# Minibinder designs against a Bacillales FeoA-like protein

The target was the ferrous iron transporter FeoA-like domain-containing protein from Bacillales.

Target sequence: MASTSCSLLRLQPGSTGSIHRIEGMNPILRRRLADLGVSEGVMIRLKGKGPFLGPITLECNGQLFAIRRKEASMIEVNVS

Starting binder sequence: SSEEEIEKKVMELFTKMFKLDEEYAKKLGISIEEVEEYPIIVIDISKTTPEEIDQKWKQFKKRLEEIEKKYQQ

Backbone model:
């Protein structure tokens, strides 16, 4: 049974995915995300995409935060 | 609902913050990574008010002004 994965950036607003892999990310940012509980196997929701290539707003563990689109593309999520 | 209104305001805040970061990076001739030091602004939607959103915006602007002084001196 094959799971489907895609870049976090490709989720539609309102959609969720479980984090499969984070690659290529600046180590400081990666640590900041881990401190928020954003790591492999964790559910994350895309809340919105800012206009004019603006940031991606995410929700994890009841908290909202944002990252740039470049950084969102470094996060792979499983969707089913 | 009022939660949906707060979420919209939070997303607008994040958009303003990231755009201002880009403007400062361009103005100062430095990378985005040098401007941000990767602060993640985290907002608990259940506890956030419009007043707290405004305060985070003011704090964010002040931080960028401090960074600007560092690079111009």
């Amino acid at each position: 049974m094959a799971s489907t994965s895609c870049s976090l950036l490709r989720l539609q607003p309102g959609s969720t995915g479980s984090i499969h892999r984070i690659e290529g990310m600046n180590p400081i940012l990666r640590r900041r995300l881990a401190d928020l509980g954003v790591s492999e196997g964790v559910m994350i929701r895309l809340k919105g995409k800012g206009p004019f290539l603006g940031p991606i707003t995410l929700e994890c563990n009841g908290q909202l935060f944002a990252i740039r689109r470049k950084e969102a593309s470094m996060i792979e999520v499983n969707v089913s | 609902s009022s939660e949906e209104e707060i979420e919209k305001k939070v997303m607008e805040l994040f958009t303003k913050m990231f755009k201002l970061d880009e403007e400062y990076a361009k103005k100062l001739g430095i990378s985005i990574e040098e401007v941000e030091e990767y602060p993640i602004i985290v907002i608990d939607i259940s506890k956030t008010t419009p007043e707290e959103i405004d305060q985070k915006w003011k704090q964010f602007k002040k931080r960028l002004e401090e960074i600007e002084k560092k690079y111009q001196q």

All structures and changes in binding described here came from prediction, and none was measured.

## Design 1: K19Q

The K19Q swap left computed binding about level with the starting binder, which remained the template for further swaps. Position 19, in the binder's first helix, had no steady contact with the target as either lysine or glutamine. Removing its positive charge therefore probably cost nothing at the interface.

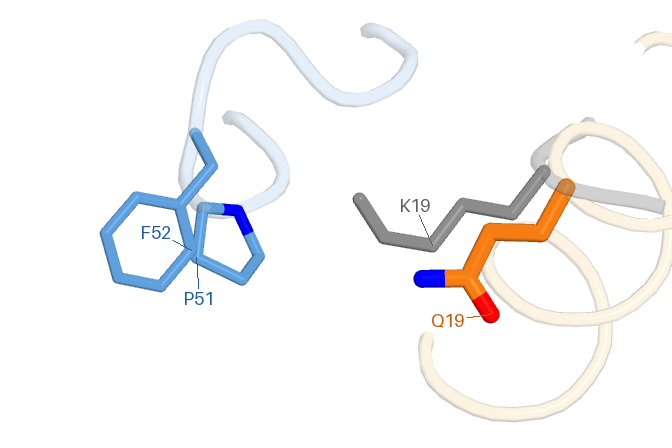
K19Q near target P51 and F52, with the old side chain in gray, the new one in orange and target residues in blue. Throughout, dashed lines are the polar contacts of just the one model drawn; a bond that most other predictions lack is treated as absent in the text.

## Design 2: K19A

K19A scored about the same as the template and was not kept. Alanine, like lysine, made no lasting contact with the target. Since most of the side chain could be removed without effect, it seemed to play little part in recognition.

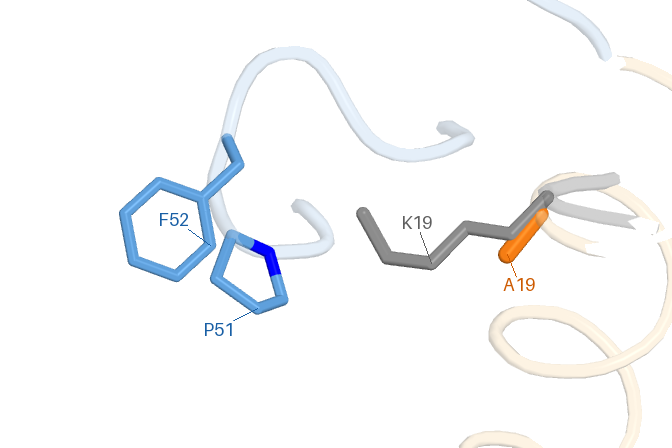
K19A beside target P51 and F52.

## Design 3: E36L

With E36L, computed binding went up, and this design became the template. In the binder's second helix, E36 had formed a salt bridge with target R68. Leucine packed against that arginine instead, which its chemistry allows because arginine has a nonpolar stem below its charged tip.

Elsewhere, binder M11 reached target G48, T15 met target P55, and E33 paired with target K70. Binder V10, I32 and Y38 loosened from target L64, R68 and N26, respectively. The gain may have come from this wider resettling as much as from the leucine itself.

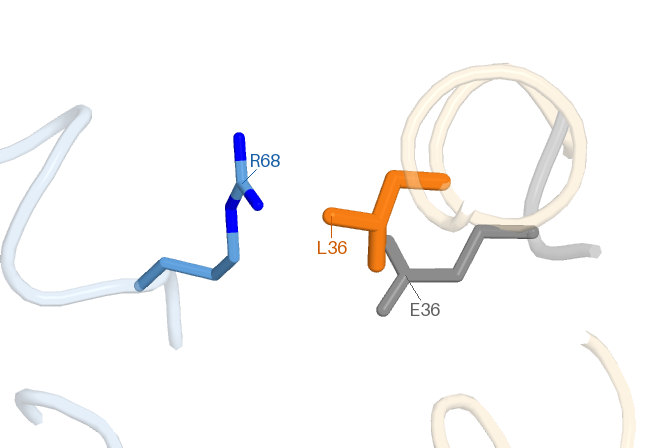
E36L next to target R68.

## Design 4: I32V + I45P

The calculation neither favored nor disfavored I32V + I45P, so the template stood. In the second helix, valine 32 packed against target R68, which isoleucine had only grazed. Loop residue I45 had touched target E59, G62 and L64 and made a backbone hydrogen bond with G62. Proline, which has no backbone NH to donate, kept only the L64 contact. The two swaps may have offset each other, or each may have mattered little.

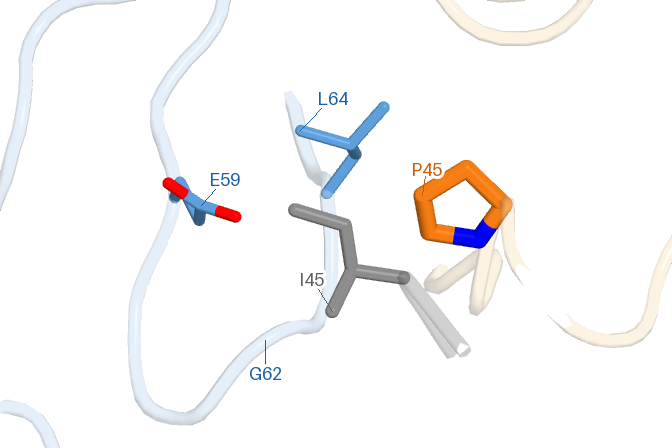
I45P with target E59, G62 and L64.

## Design 5: E37P

E37P lowered computed binding and was dropped. In the loop after the binder's second helix, E37 had hydrogen-bonded to target N26, leaned on I28 and formed a backbone hydrogen bond to R32. Proline held none of these contacts. Its ring restricts the backbone, so the drop may have reflected a loop that needed a particular shape to lie along the target's helix.

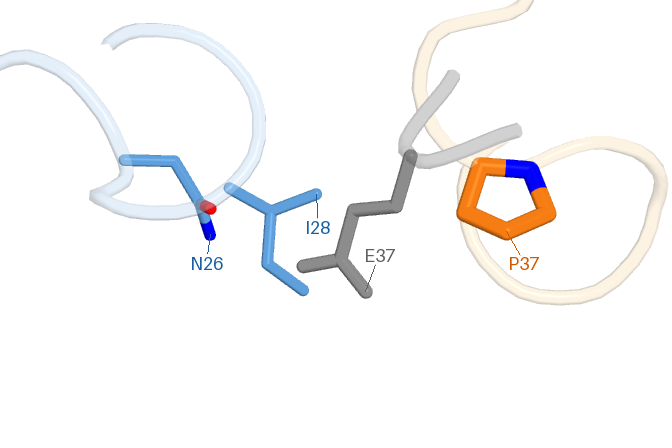
E37P near target N26 and I28.

## Design 6: P39G

P39G scored below the template and was set aside. The proline ring, in the same binder loop, had rested against target R32, whereas glycine hardly reached it. The neighbors also suffered: binder E37 lost its hydrogen bond to target N26, and I40 came away from target L33. Glycine probably removed both a packing surface and the stiffness that positioned the loop.

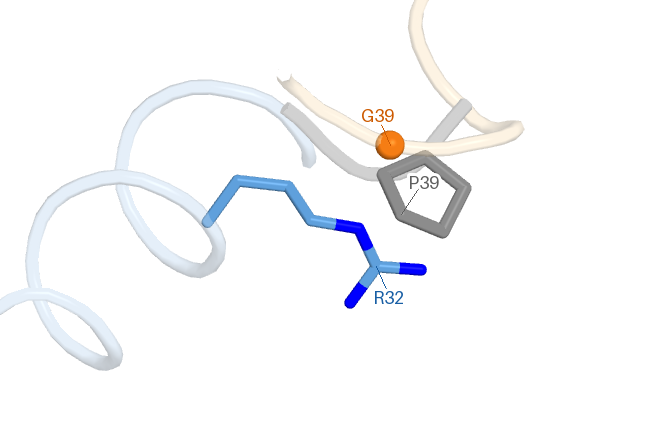
P39G beside target R32.

## Design 7: K19A

Tried again on the template carrying E36L, K19A made no real difference to computed binding and was not adopted. Neither lysine nor alanine engaged the target steadily from this first-helix position. Binder V42 lost its contact with target Q63, apparently at little cost.

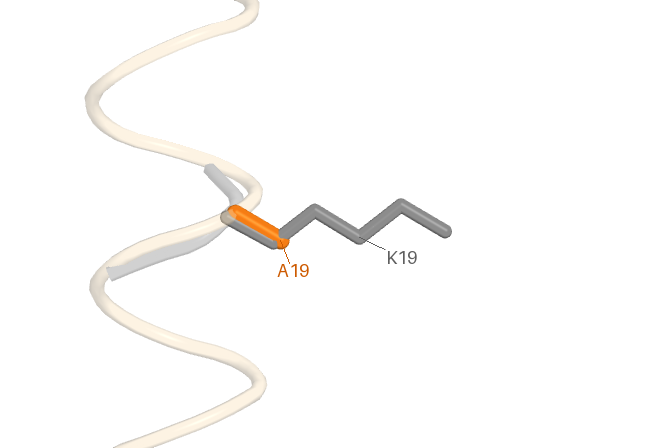
K19A, with no target residue close enough to be drawn.

## Design 8: D21E + E22D

The calculation favored D21E + E22D, and the pair joined E36L in the new template. Neither of these first-helix positions had made steady contact with the target before. Afterward, both E21 and D22 formed salt bridges with target R68.

Charge was unchanged, as one acidic side chain grew by a carbon and the other shrank by one. The benefit therefore probably came from placing the carboxylates better around the arginine, although neither swap was tested alone. Binder Y38 also gained a hydrogen bond to target N26, and V10 returned to target L64. Meanwhile, binder L36 stopped packing on R68, and E33 left target K70 and sat near the like-charged target E71.

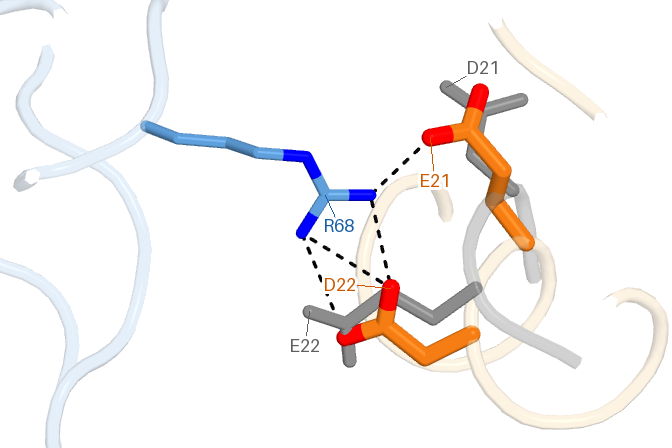
D21E + E22D around target R68.

## Design 9: I40V + I43V

Computed binding went down with I40V + I43V, and both loop swaps were discarded. Binder I40 had nestled among target L29, R32, L33, L36 and F65, a largely hydrophobic patch between helix and strand. The shorter valine reached only R32 and F65. Position 43 kept its backbone hydrogen bond with target L64, so the lost packing at position 40 was the more visible change.

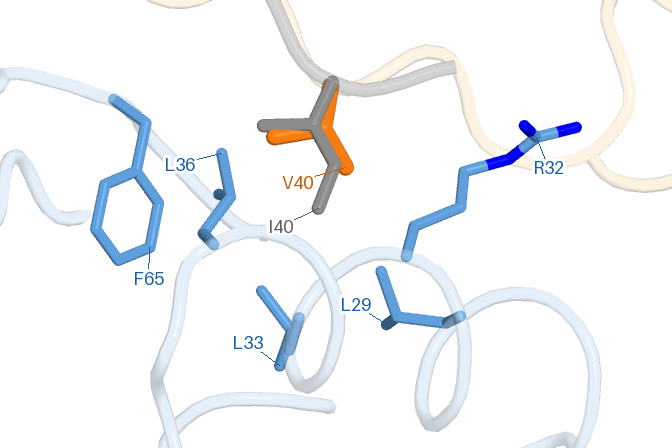
I40V among target L29, R32, L33, L36 and F65.

## Design 10: I43V

On its own, I43V scored level with the template and was not carried forward. Valine made the same backbone-to-backbone hydrogen bond with target L64 as isoleucine had. Both residues are beta-branched and suit an extended chain, which may explain the tolerance. This result pointed to I40V as the likely cause of the previous drop.

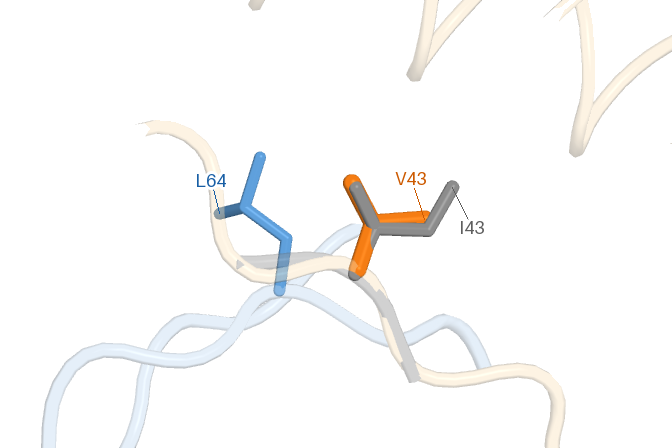
I43V alongside target L64.

## Design 11: T15F + E37D

T15F + E37D was disfavored by the calculation, leaving the template unchanged. In the first helix, T15 had packed against target P55, and the bulkier phenylalanine lay against target P51 instead. In the binder loop, E37 had made a backbone hydrogen bond to target R32, while aspartate formed a salt bridge with R32 and touched I28. These exchanges did not clearly explain the drop, and this design alone could not assign it to either swap.

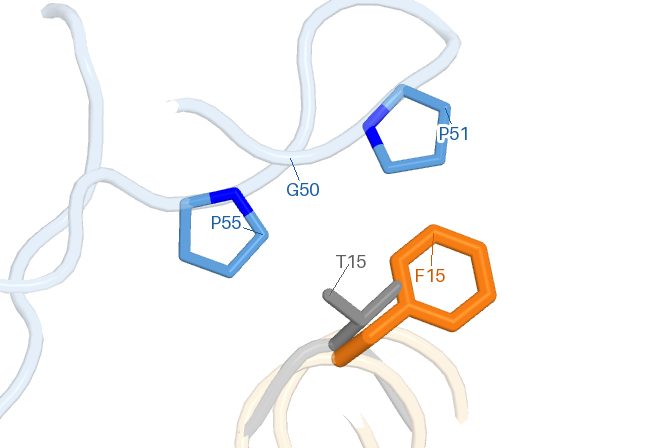
T15F near target G50, P51 and P55.

## Design 12: E37K + I40F

The design with E37K + I40F fell below the template and was not kept. Lysine 37 preserved the loop's backbone hydrogen bond to target R32, and phenylalanine 40 touched the same target residues as isoleucine had. Farther away, binder E33 lost a salt bridge with target R68, and Y38 lost its hydrogen bond to target N26. A positive charge near R32 or a poorly fitting ring could have been responsible, but the two effects were not separated.

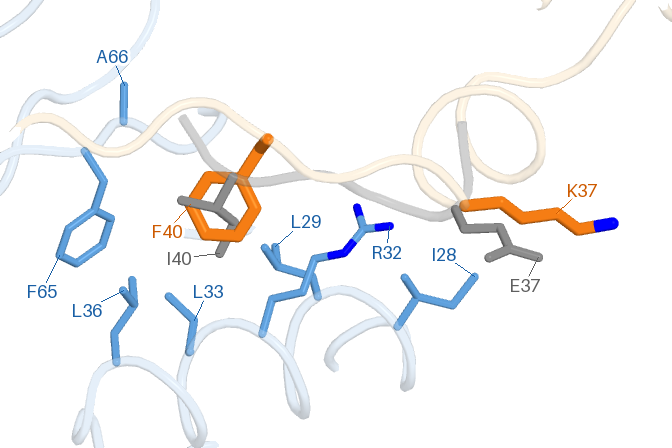
E37K + I40F with target I28, L29, R32, L33, L36, F65 and A66.

## Design 13: I40F + V42F

I40F + V42F sent computed binding down, so the template was retained. Phenylalanine 40 gave up target R32 and reached I67 while still touching L29, L33, L36 and F65. Further along the binder loop, V42 had packed on target L36 and Q63, and phenylalanine added V38 and F65. Touching more of the target did not help. The patch may suit compact branched side chains better than a pair of rigid rings, though neither swap could be blamed individually.

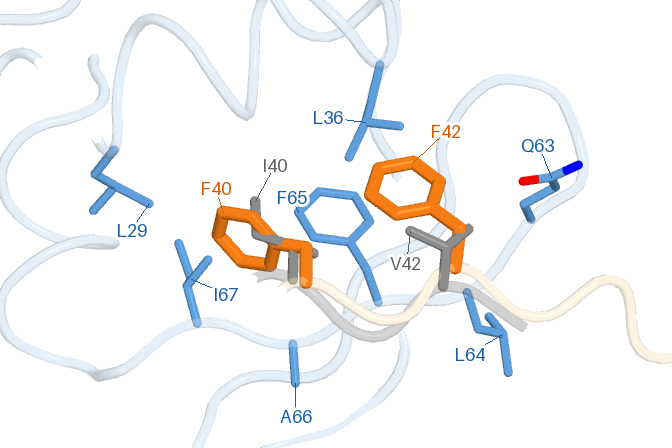
I40F + V42F with target L29, L36, Q63, L64, F65, A66 and I67.

## Design 14: E7K

The charge reversal E7K was disfavored by the calculation and dropped. Early in the binder's first helix, E7 had packed against K47 on a target strand and formed a salt bridge with it. Lysine put a positive charge beside K47 instead. Losing the attraction was the likely cause, with repulsion perhaps adding to it.

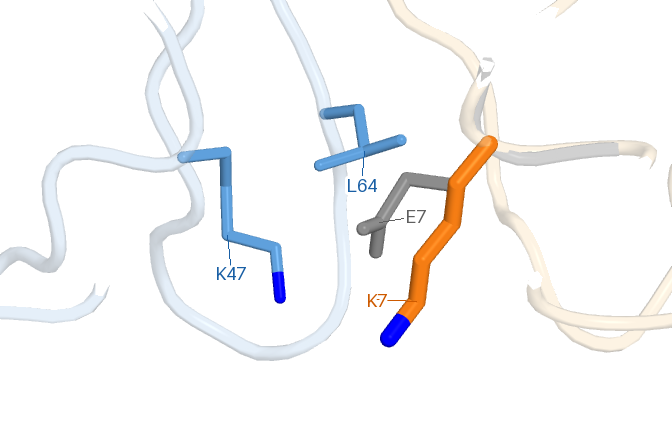
E7K near target K47 and L64.

## Design 15: I40L + I43R

With I40L + I43R, computed binding fell sharply, and the design was discarded. Leucine 40 left the patch that isoleucine had filled and only brushed target L64, F65 and A66. Arginine 43 lost the backbone hydrogen bond with target L64 and merely skimmed G62 and Q63.

Binder I41 now packed on target L36, and V42 took over the backbone bond to L64, suggesting that the segment had slipped by one residue. Both swaps removed beta-branching, which may have helped hold it in register, but their separate shares were unknown.

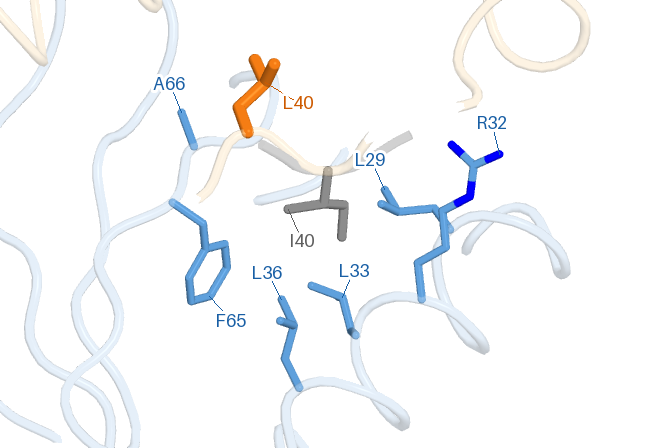
I40L with target L29, R32, L33, L36, F65 and A66.

## Design 16: M11F

Computed binding held steady with M11F, and the template kept its methionine. From the first helix, M11 had packed on target K47 and T57. Phenylalanine lay over target G48, K49 and G50 instead, where the glycines leave backbone exposed for a flat ring to rest on. One packing surface seemed to substitute for the other.

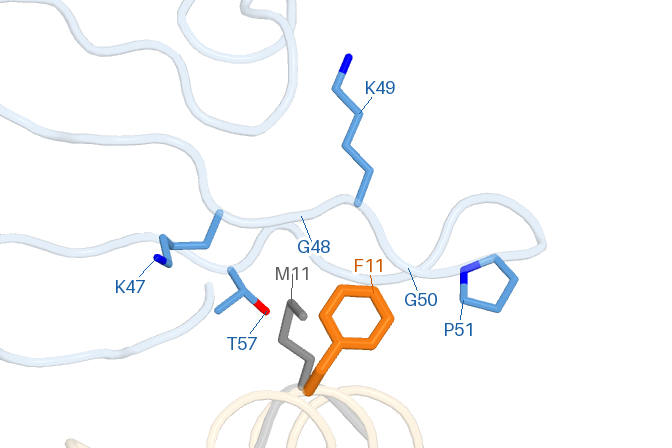
M11F with target K47, G48, K49, G50, P51 and T57.

## Design 17: T15N

T15N scored neither above nor below the template to any clear degree and was not adopted. Threonine had packed against target P55, while asparagine made only glancing contact with G50, P51 and P55. This suggested that the first helix did not depend much on threonine's packing here.

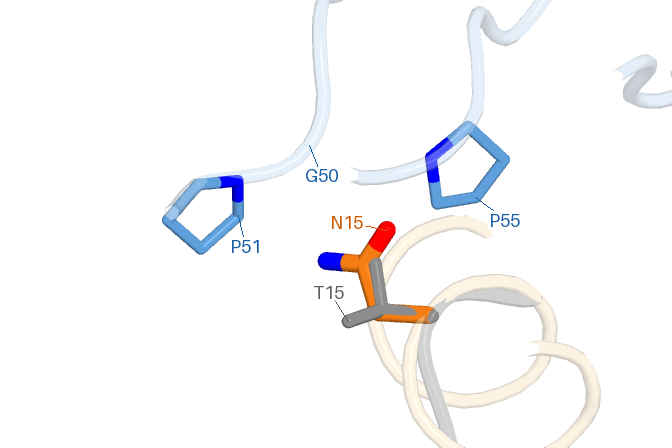
T15N near target G50, P51 and P55.

## Design 18: E7P

Computed binding dropped with E7P, which was not kept. Proline lost both the salt bridge and the packing with target K47, and only grazed target L64. It may also have strained the binder's first helix. Since lysine had lowered computed binding here too, the missing acidic partner for K47 was the simplest shared explanation.

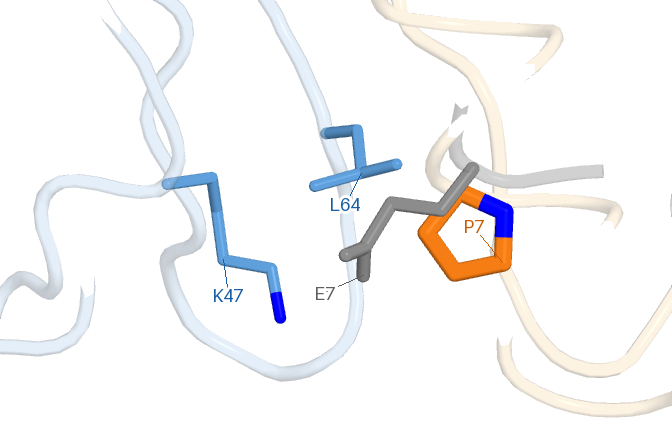
E7P near target K47 and L64.

## Design 19: E37D

E37D alone scored below the template and was set aside. Aspartate kept the loop's backbone hydrogen bond to target R32 and added a salt bridge with R32 and packing on I28, so the contacts did not explain the loss. The shorter side chain may have favored a different loop shape. This swap could have accounted for the drop with T15F + E37D, leaving the effect of T15F unresolved.

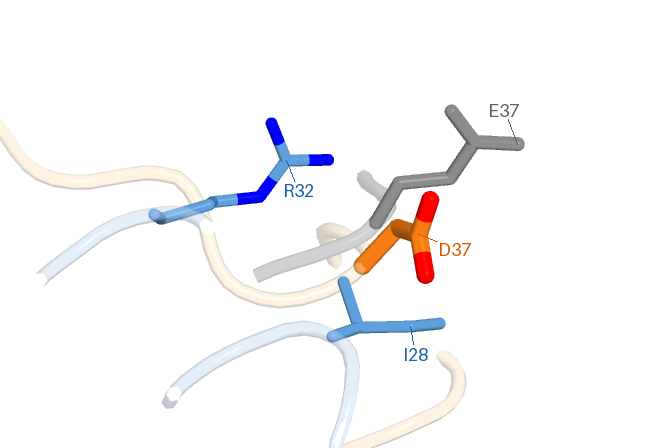
E37D beside target I28 and R32.

## The resulting binder

The best binder overall was design 8, carrying D21E + E22D + E36L. It scored far above the starting binder in computed binding, and its interface was predicted with confidence.

Final binder sequence: SSEEEIEKKVMELFTKMFKLEDEYAKKLGISIEEVLEYPIIVIDISKTTPEEIDQKWKQFKKRLEEIEKKYQQ

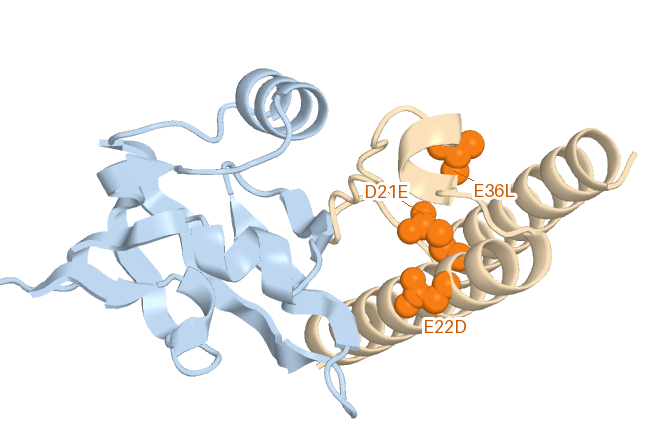
The final complex, with the target in pale blue, the binder in pale orange and side chains that differ from the start as orange spheres.

## What the predictions favored

The predictions favored a binder with nonpolar packing at the center of the interface and acidic residues at its edges. In the first helix, binder F14 covered target T57, L64, F65 and A66, and F18 covered P55, A66, I67 and R68, though neither was varied. In the loop, binder Y38 lay against target N26, I28 and L29, while I40 and V42 met the hydrophobic patch around target L36 and F65. Isoleucine was the preferred residue at 40, and either isoleucine or valine at 43 preserved backbone pairing with target L64.

For the target's positive charges, the calculation favored glutamate at binder position 7 facing K47, and E21 with D22 facing R68, where E33 also formed a salt bridge. Leucine was preferred to glutamate at binder position 36, although it had no steady target contact in the final model. Position 19 was tolerant, position 11 accepted phenylalanine, and position 15 accepted asparagine.

The predictions argued against losing the acid at position 7, replacing E37 even with aspartate, or putting glycine in place of P39. Every design that altered I40 also scored lower, always alongside another swap, and the one that shifted the backbone pairing with target L64 fell furthest.